# Variants of a minibinder against leucyl aminopeptidase

The target is leucyl aminopeptidase from Hyphomicrobiales.

Target sequence, possibly a single domain: MAESILPQRQTPKLIVVAAFDRDEEGSLQAVYGPAEQQSEERAIRTAKALAGKHAGAIAWSREANPSIGEYGEPKTLFIGGDVPDME

Starting binder sequence: SAEAKLRLALRYVRRYEETVRRDPAAVRYYAMLFVLHGRAAEYSEEELRRLLEALRREMEEHRRRRARQ

Structure prediction before any mutation:
Amino acid sequence: MAESILPQRQTPKLIVVAAFDRDEEGSLQAVYGPAEQQSEERAIRTAKALAGKHAGAIAWSREANPSIGEYGEPKTLFIGGDVPDME
Amino acid sequence: SAEAKLRLALRYVRRYEETVRRDPAAVRYYAMLFVLHGRAAEYSEEELRRLLEALRREMEEHRRRRARQ
Repeated sequence: MAESILPQRQTPKLIVVAAFDRDEEGSLQAVYGPAEQQSEERAIRTAKALAGKHAGAIAWSREANPSIGEYGEPKTLFIGGDVPDME
Repeated sequence: SAEAKLRLALRYVRRYEETVRRDPAAVRYYAMLFVLHGRAAEYSEEELRRLLEALRREMEEHRRRRARQ
């Protein structure tokens, strides 16, 4: 086996991209994703490309700890254009 | 089984589909449910349930905050 499969456990990071366009009322609606990415670098690249095609795009990640069922604070990787107010 | 885990994760995803459509700000919580659904095989059923339940609590807390405003 030339390829190694990374352990399923102890891979705590969930990395996501989403993109948005405005509907007829001007409200931002998700039109891509949310979709998991295999790395933070890939997520940033994908979100940048989507921001050029849509009203806005965002990439973020969270650490997940399956042993205790908890998540870390969201980490913003990229924001481009118009995205919903996350606060 | 793998099928049981997939069905469990899908129930959570489907439960909140409408919520995120009506409140796009909820996407940050819903996205994590969707990602877990795609990675369900990586977790034991107990681990998956714990992670899904944690996100359900965050989603419900978000919904309660929005209802007060």

All structures and effects described here are model-based predictions, and none has been tested experimentally.

## 1. p.Arg66Lys

The binder with p.Arg66Lys is predicted to match the parent sequence, meaning the best design so far, which is replaced only when a variant improves on it. Neither arginine nor lysine at this helix 3 position makes lasting contact with the target, which probably explains the tolerance.

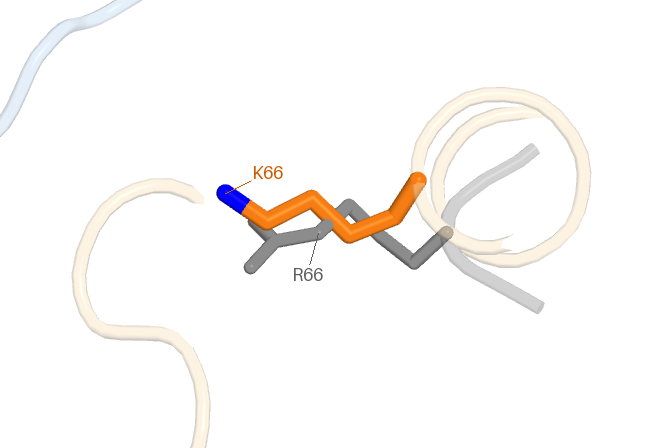
Binder mutation p.Arg66Lys, with the old side chain gray and the new one orange; target residues, blue in other close-ups, are too distant to appear. Throughout, dashed lines are the polar contacts of just the one model drawn; the text follows the consensus of the predictions, so the two can differ.

## 2. p.Ala25Ser

In mutant p.Ala25Ser, predicted target binding is preserved. Alanine and serine at this helix 2 position both merely graze target Pro84, Asp85 and Met86. The added hydroxyl appears to find no useful partner at the rim of the interface, and the parent sequence stands.

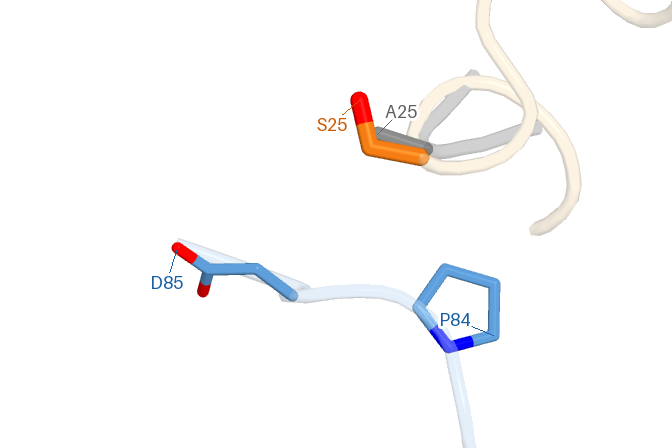
Mutation p.Ala25Ser beside target Pro84 and Asp85.

## 3. p.Leu55His

In short, p.Leu55His is expected to worsen binding. Binder Leu55 in helix 3 rests against target Tyr71, whereas histidine scarcely reaches it. The polar imidazole probably covers the aromatic ring less well than a flexible, nonpolar side chain does. Leucine is retained.

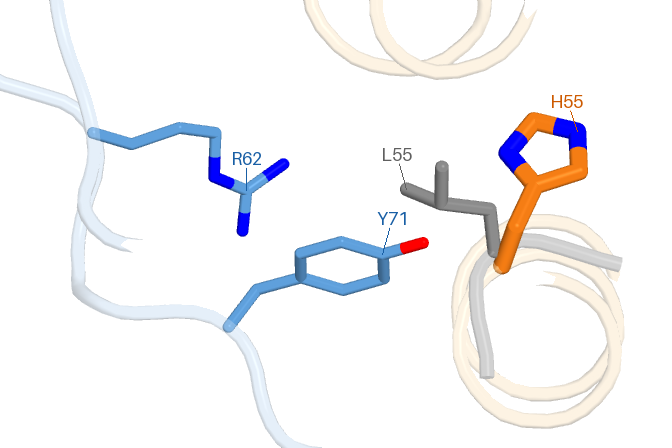
Mutation p.Leu55His with target Arg62 and Tyr71.

## 4. p.Arg39Glu and p.Glu47Thr

The binder with p.Arg39Glu and p.Glu47Thr is predicted to underperform the parent sequence by a wide margin. In the parent, binder Arg39 (helix 2) forms a salt bridge with target Glu36, lies against target Leu14 and hydrogen-bonds to the backbone of target Lys13. Binder Glu47 (helix 3) pairs with target Arg9 and touches target Pro66.

The mutant cannot be placed reliably on the target and is dropped. Repulsion between the new glutamate and target Glu36 is plausible, but the effects of the two mutations cannot be separated.

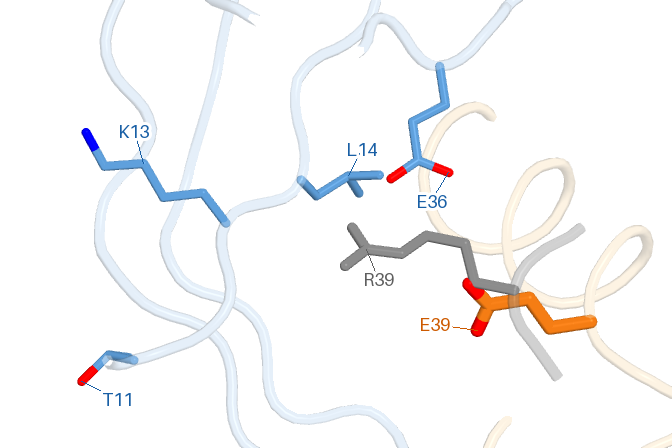
Mutation p.Arg39Glu with target Thr11, Lys13, Leu14 and Glu36.

## 5. p.Arg14Glu

Mutant p.Arg14Glu retains its modelled target binding. This helix 1 position has no persistent target partner before or after the mutation, which may be why even a charge reversal is tolerated. The parent sequence is kept.

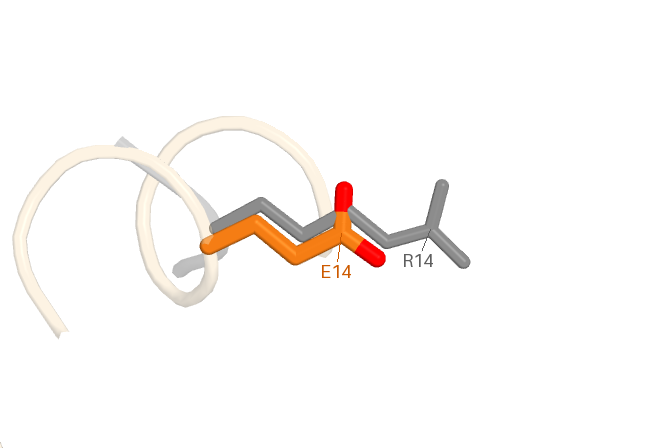
Mutation p.Arg14Glu, with no target residue near enough to draw.

## 6. p.Glu47Asp

For p.Glu47Asp, the prediction is essentially no change. The shorter aspartate still touches target Pro66 but no longer forms the salt bridge to target Arg9. That ion pair therefore seems dispensable, at least while the side chain remains acidic. Glutamate stays in the parent sequence.

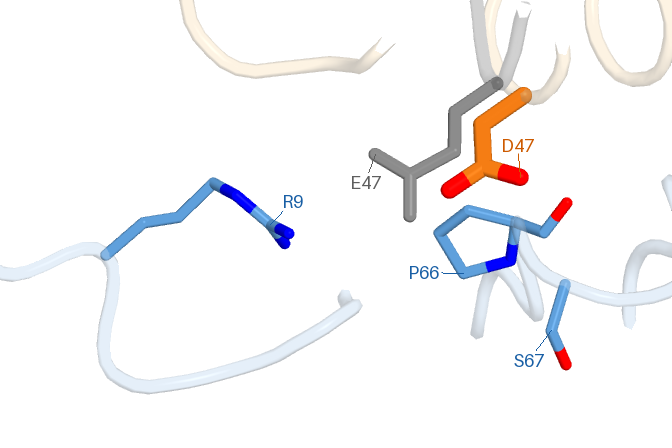
Mutation p.Glu47Asp with target Arg9, Pro66 and Ser67.

## 7. p.Ala31Gly and p.Phe34Val

The binder with p.Ala31Gly and p.Phe34Val is predicted to outbind the parent sequence by a large margin, and both mutations are carried forward. In helix 2, binder Ala31 sits against target Pro34 and Trp60, which glycine only brushes. Valine keeps the contact that phenylalanine makes with target Pro34.

Elsewhere, binder Val35 now reaches target Val16, and binder Arg21 gains a backbone hydrogen bond to target Gln29. Smaller side chains may let the helix settle closer to the target strands, although neither mutation can be credited alone.

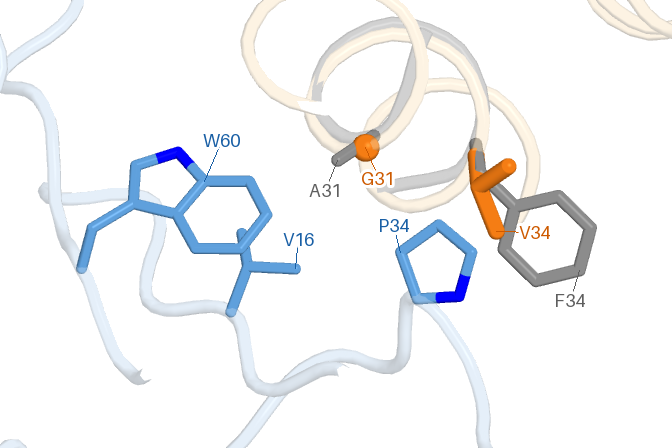
Mutations p.Ala31Gly and p.Phe34Val with target Val16, Pro34 and Trp60.

## 8. p.Arg39Leu and p.Glu42Gln

With p.Arg39Leu and p.Glu42Gln, computed target binding is preserved. Leucine at binder position 39 remains against target Glu36, but gives up the salt bridge and the contact with target Leu14. Binder position 42, also in helix 2, has no stable partner in either form. A positive charge at position 39 thus appears optional. Neither mutation is adopted.

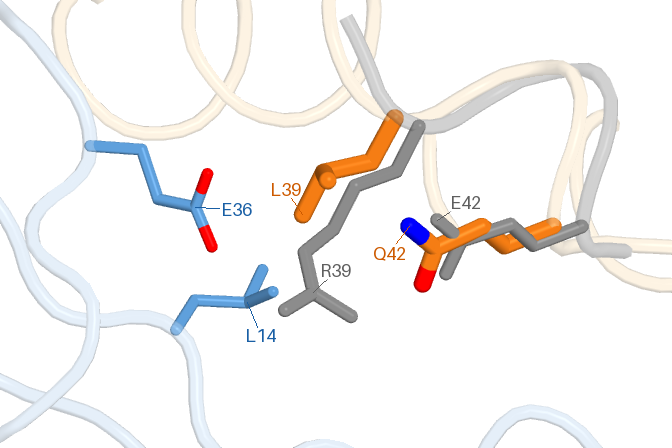
Mutations p.Arg39Leu and p.Glu42Gln with target Leu14 and Glu36.

## 9. p.Arg21Asn and p.Gly31Tyr

The expectation for p.Arg21Asn with p.Gly31Tyr is much worse binding, and the pair is discarded. In helix 1, asparagine loses the backbone hydrogen bond between binder Arg21 and target Gln29. Unlike glycine, binder Tyr31 presses against target Val16, Ala18, Pro34 and Trp60 and hydrogen-bonds to the backbone of target Tyr32.

These added contacts do not account for the decline. A bulky ring may disturb the close seating of helix 2, though the helix 1 mutation could also contribute.

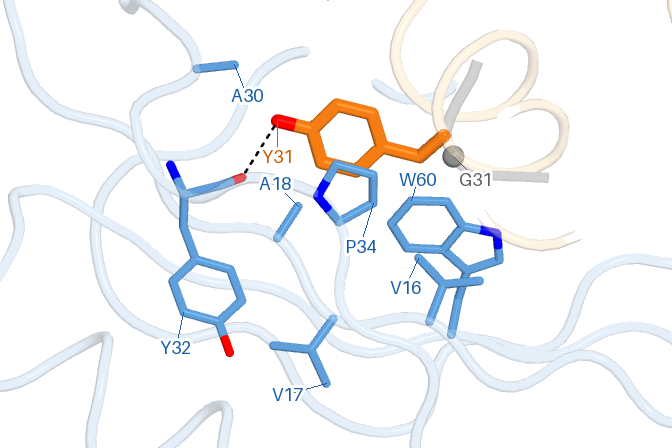
Mutation p.Gly31Tyr among target residues including Val16, Ala18, Tyr32, Pro34 and Trp60.

## 10. p.Val20Tyr

The binder with p.Val20Tyr is predicted to outbind the parent sequence and replaces it. Binder Val20 in helix 1 makes no sustained contact, whereas tyrosine extends to target Ala30 and Pro34. The ring probably helps by covering nonpolar surface beyond the reach of valine. Nearby, binder Pro24 shifts from target Pro84 to target Phe20 and binder Val27 meets target Trp60, while the backbone hydrogen bond of binder Arg21 is lost.

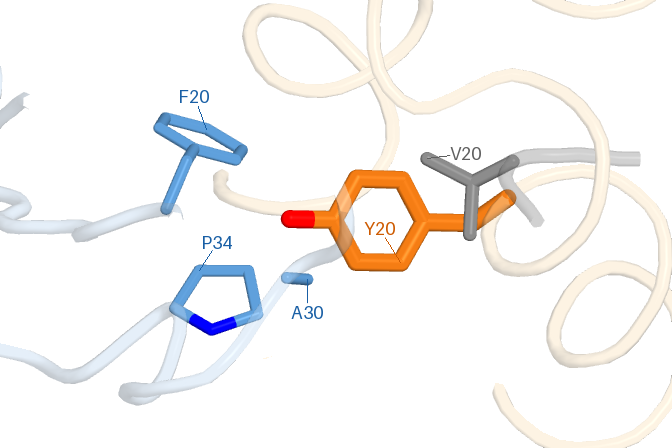
Mutation p.Val20Tyr with target Phe20, Ala30 and Pro34.

## 11. p.Tyr20Ala and p.Leu51Tyr

In the mutant carrying p.Tyr20Ala and p.Leu51Tyr, predicted target binding is greatly diminished. No reliable binding mode emerges, so the new contacts are unknown. Alanine removes the ring that covers target Ala30 and Pro34. In helix 3, tyrosine may be too large for the space that binder Leu51 fills among target Pro66, Gly69 and Tyr71. Either or both could be responsible, and neither is kept.

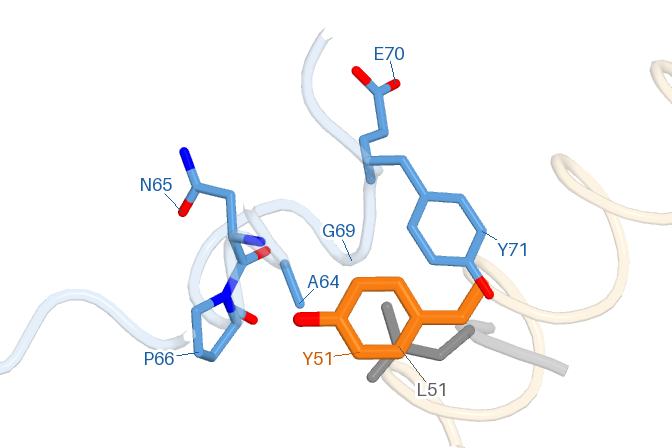
Mutation p.Leu51Tyr among target residues including Pro66, Gly69 and Tyr71.

## 12. p.Leu51Ala

In brief, p.Leu51Ala is expected to weaken binding. Alanine keeps the contact with target Pro66 and the backbone hydrogen bond to target Tyr71, but lacks leucine's packing against target Gly69 and Tyr71. Binder Ala54 now touches target Gly69, apparently without compensating. The site seems underfilled, and leucine is retained.

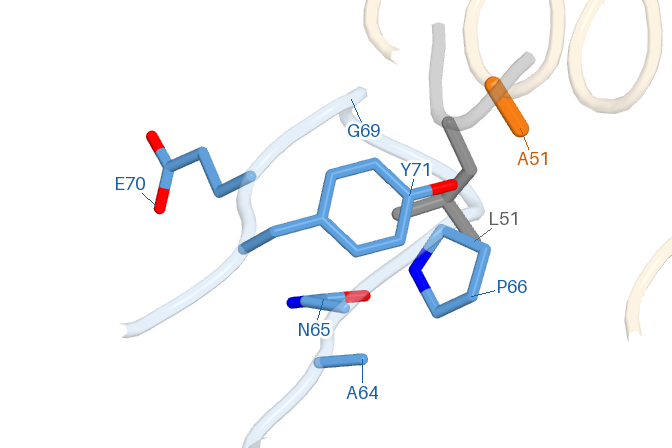
Mutation p.Leu51Ala among target residues including Pro66, Gly69 and Tyr71.

## 13. p.Arg28Met

The binder with p.Arg28Met matches the parent sequence in predicted binding and is not carried forward. Binder Arg28 in helix 2 lies along target Pro74 and Met86, hydrogen-bonds to the latter's backbone and forms a salt bridge with target Glu87. Methionine keeps the packing and adds target Trp60, but loses the polar interactions. The gain and loss may roughly cancel.

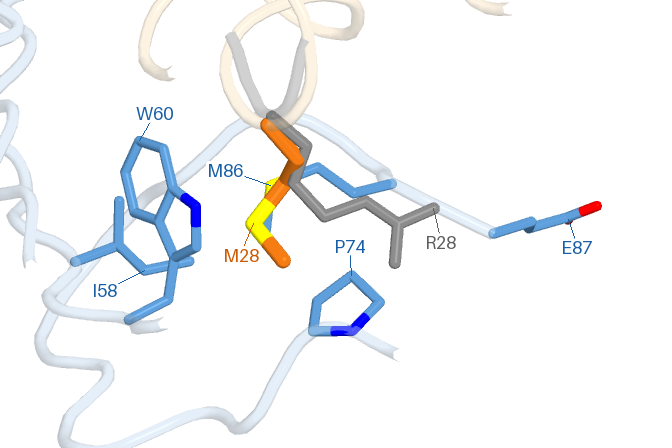
Mutation p.Arg28Met with target Ile58, Trp60, Pro74, Met86 and Glu87.

## 14. p.Arg28Tyr

Mutant p.Arg28Tyr shows enhanced computed binding and becomes the parent sequence. Tyrosine gives up arginine's contact with target Pro74 and its polar bonds to target Met86 and Glu87. Instead it nestles among target Ile58, Trp60, Pro84 and Met86 and hydrogen-bonds to the backbone of target Pro84. Comparison with methionine suggests that this patch rewards broad nonpolar contact combined with a polar anchor.

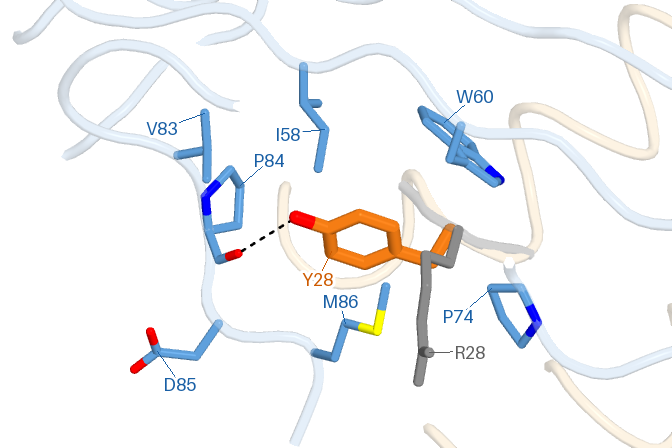
Mutation p.Arg28Tyr among target residues including Ile58, Trp60, Pro84 and Met86.

## 15. p.Arg39Lys and p.Leu51Ala

For p.Arg39Lys with p.Leu51Ala, the prediction is far worse binding, so the parent sequence stands. Lysine preserves the salt bridge to target Glu36 and adds contact with target Leu14, while alanine again forfeits packing against target Gly69 and Tyr71. Binder Glu47 and Arg50 also lose their hold on target Pro66. Design 12 points to the alanine as a probable cause, but the drop is larger here and a contribution from lysine cannot be excluded.

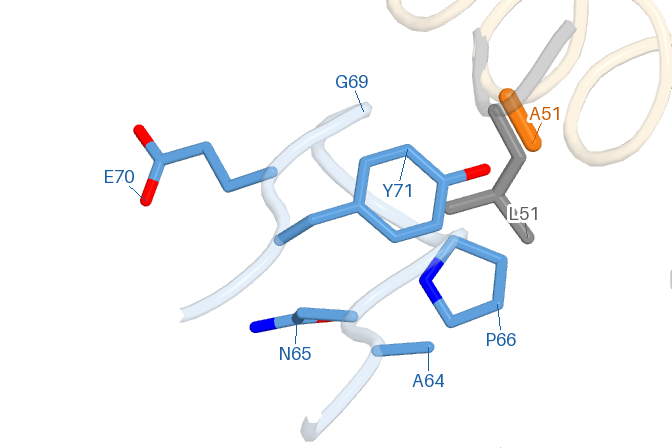
Mutation p.Leu51Ala with target Ala64, Asn65, Pro66, Gly69, Glu70 and Tyr71.

## 16. p.Glu47Met

The binder with p.Glu47Met is predicted to underperform the parent sequence and is set aside. Methionine touches target Pro66 and Ser67 but cannot form glutamate's salt bridge with target Arg9. Binder Arg50 also loses its hydrogen bond to the target Pro66 backbone and its packing against target Ser67. Because aspartate is tolerated without the salt bridge, the cost may lie in removing the negative charge altogether or in unsettling binder Arg50.

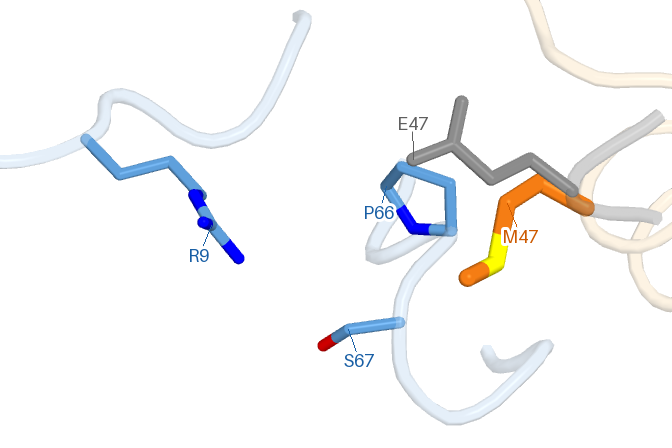
Mutation p.Glu47Met with target Arg9, Pro66 and Ser67.

## Overall result and target preferences

The best design is design 14, which carries p.Val20Tyr, p.Arg28Tyr, p.Ala31Gly and p.Phe34Val. It is predicted to bind far better than the starting sequence, and its interface is modelled with confidence.

Final binder sequence: SAEAKLRLALRYVRRYEETYRRDPAAVYYYGMLVVLHGRAAEYSEEELRRLLEALRREMEEHRRRRARQ

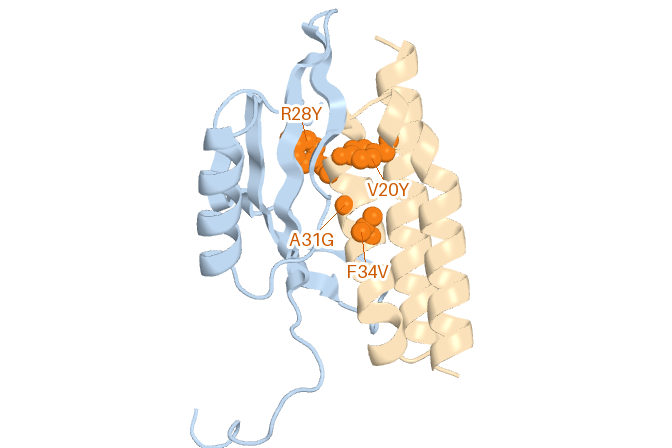
The whole final complex, with the target pale blue, the binder pale orange and side chains that differ from the start as orange spheres.

The predictions favor a largely nonpolar interface with carefully matched side-chain sizes. Tyrosine suits binder position 20, where it covers target Ala30 and Pro34, and binder position 28, where it fills the patch around target Trp60 and bonds to the backbone. Small residues are favored as a pair at binder positions 31 and 34, with binder Val27, Met32 and Val35 completing the packing of helix 2. In helix 3, the models prefer leucine at positions 51 and 55, against target Tyr71, and an acidic residue at position 47, near target Arg9.

The predictions disfavor alanine at binder position 51, histidine at 55 and methionine at 47. Tyrosine at 31 or 51 and glutamate at 39 also look risky, although each appears only in a double mutant. Binder position 39 accepts leucine, and the substitutions tried at 14, 25, 42 and 66 make little difference. Overall, modelled binding to this target appears to depend more on close nonpolar fit than on any single salt bridge.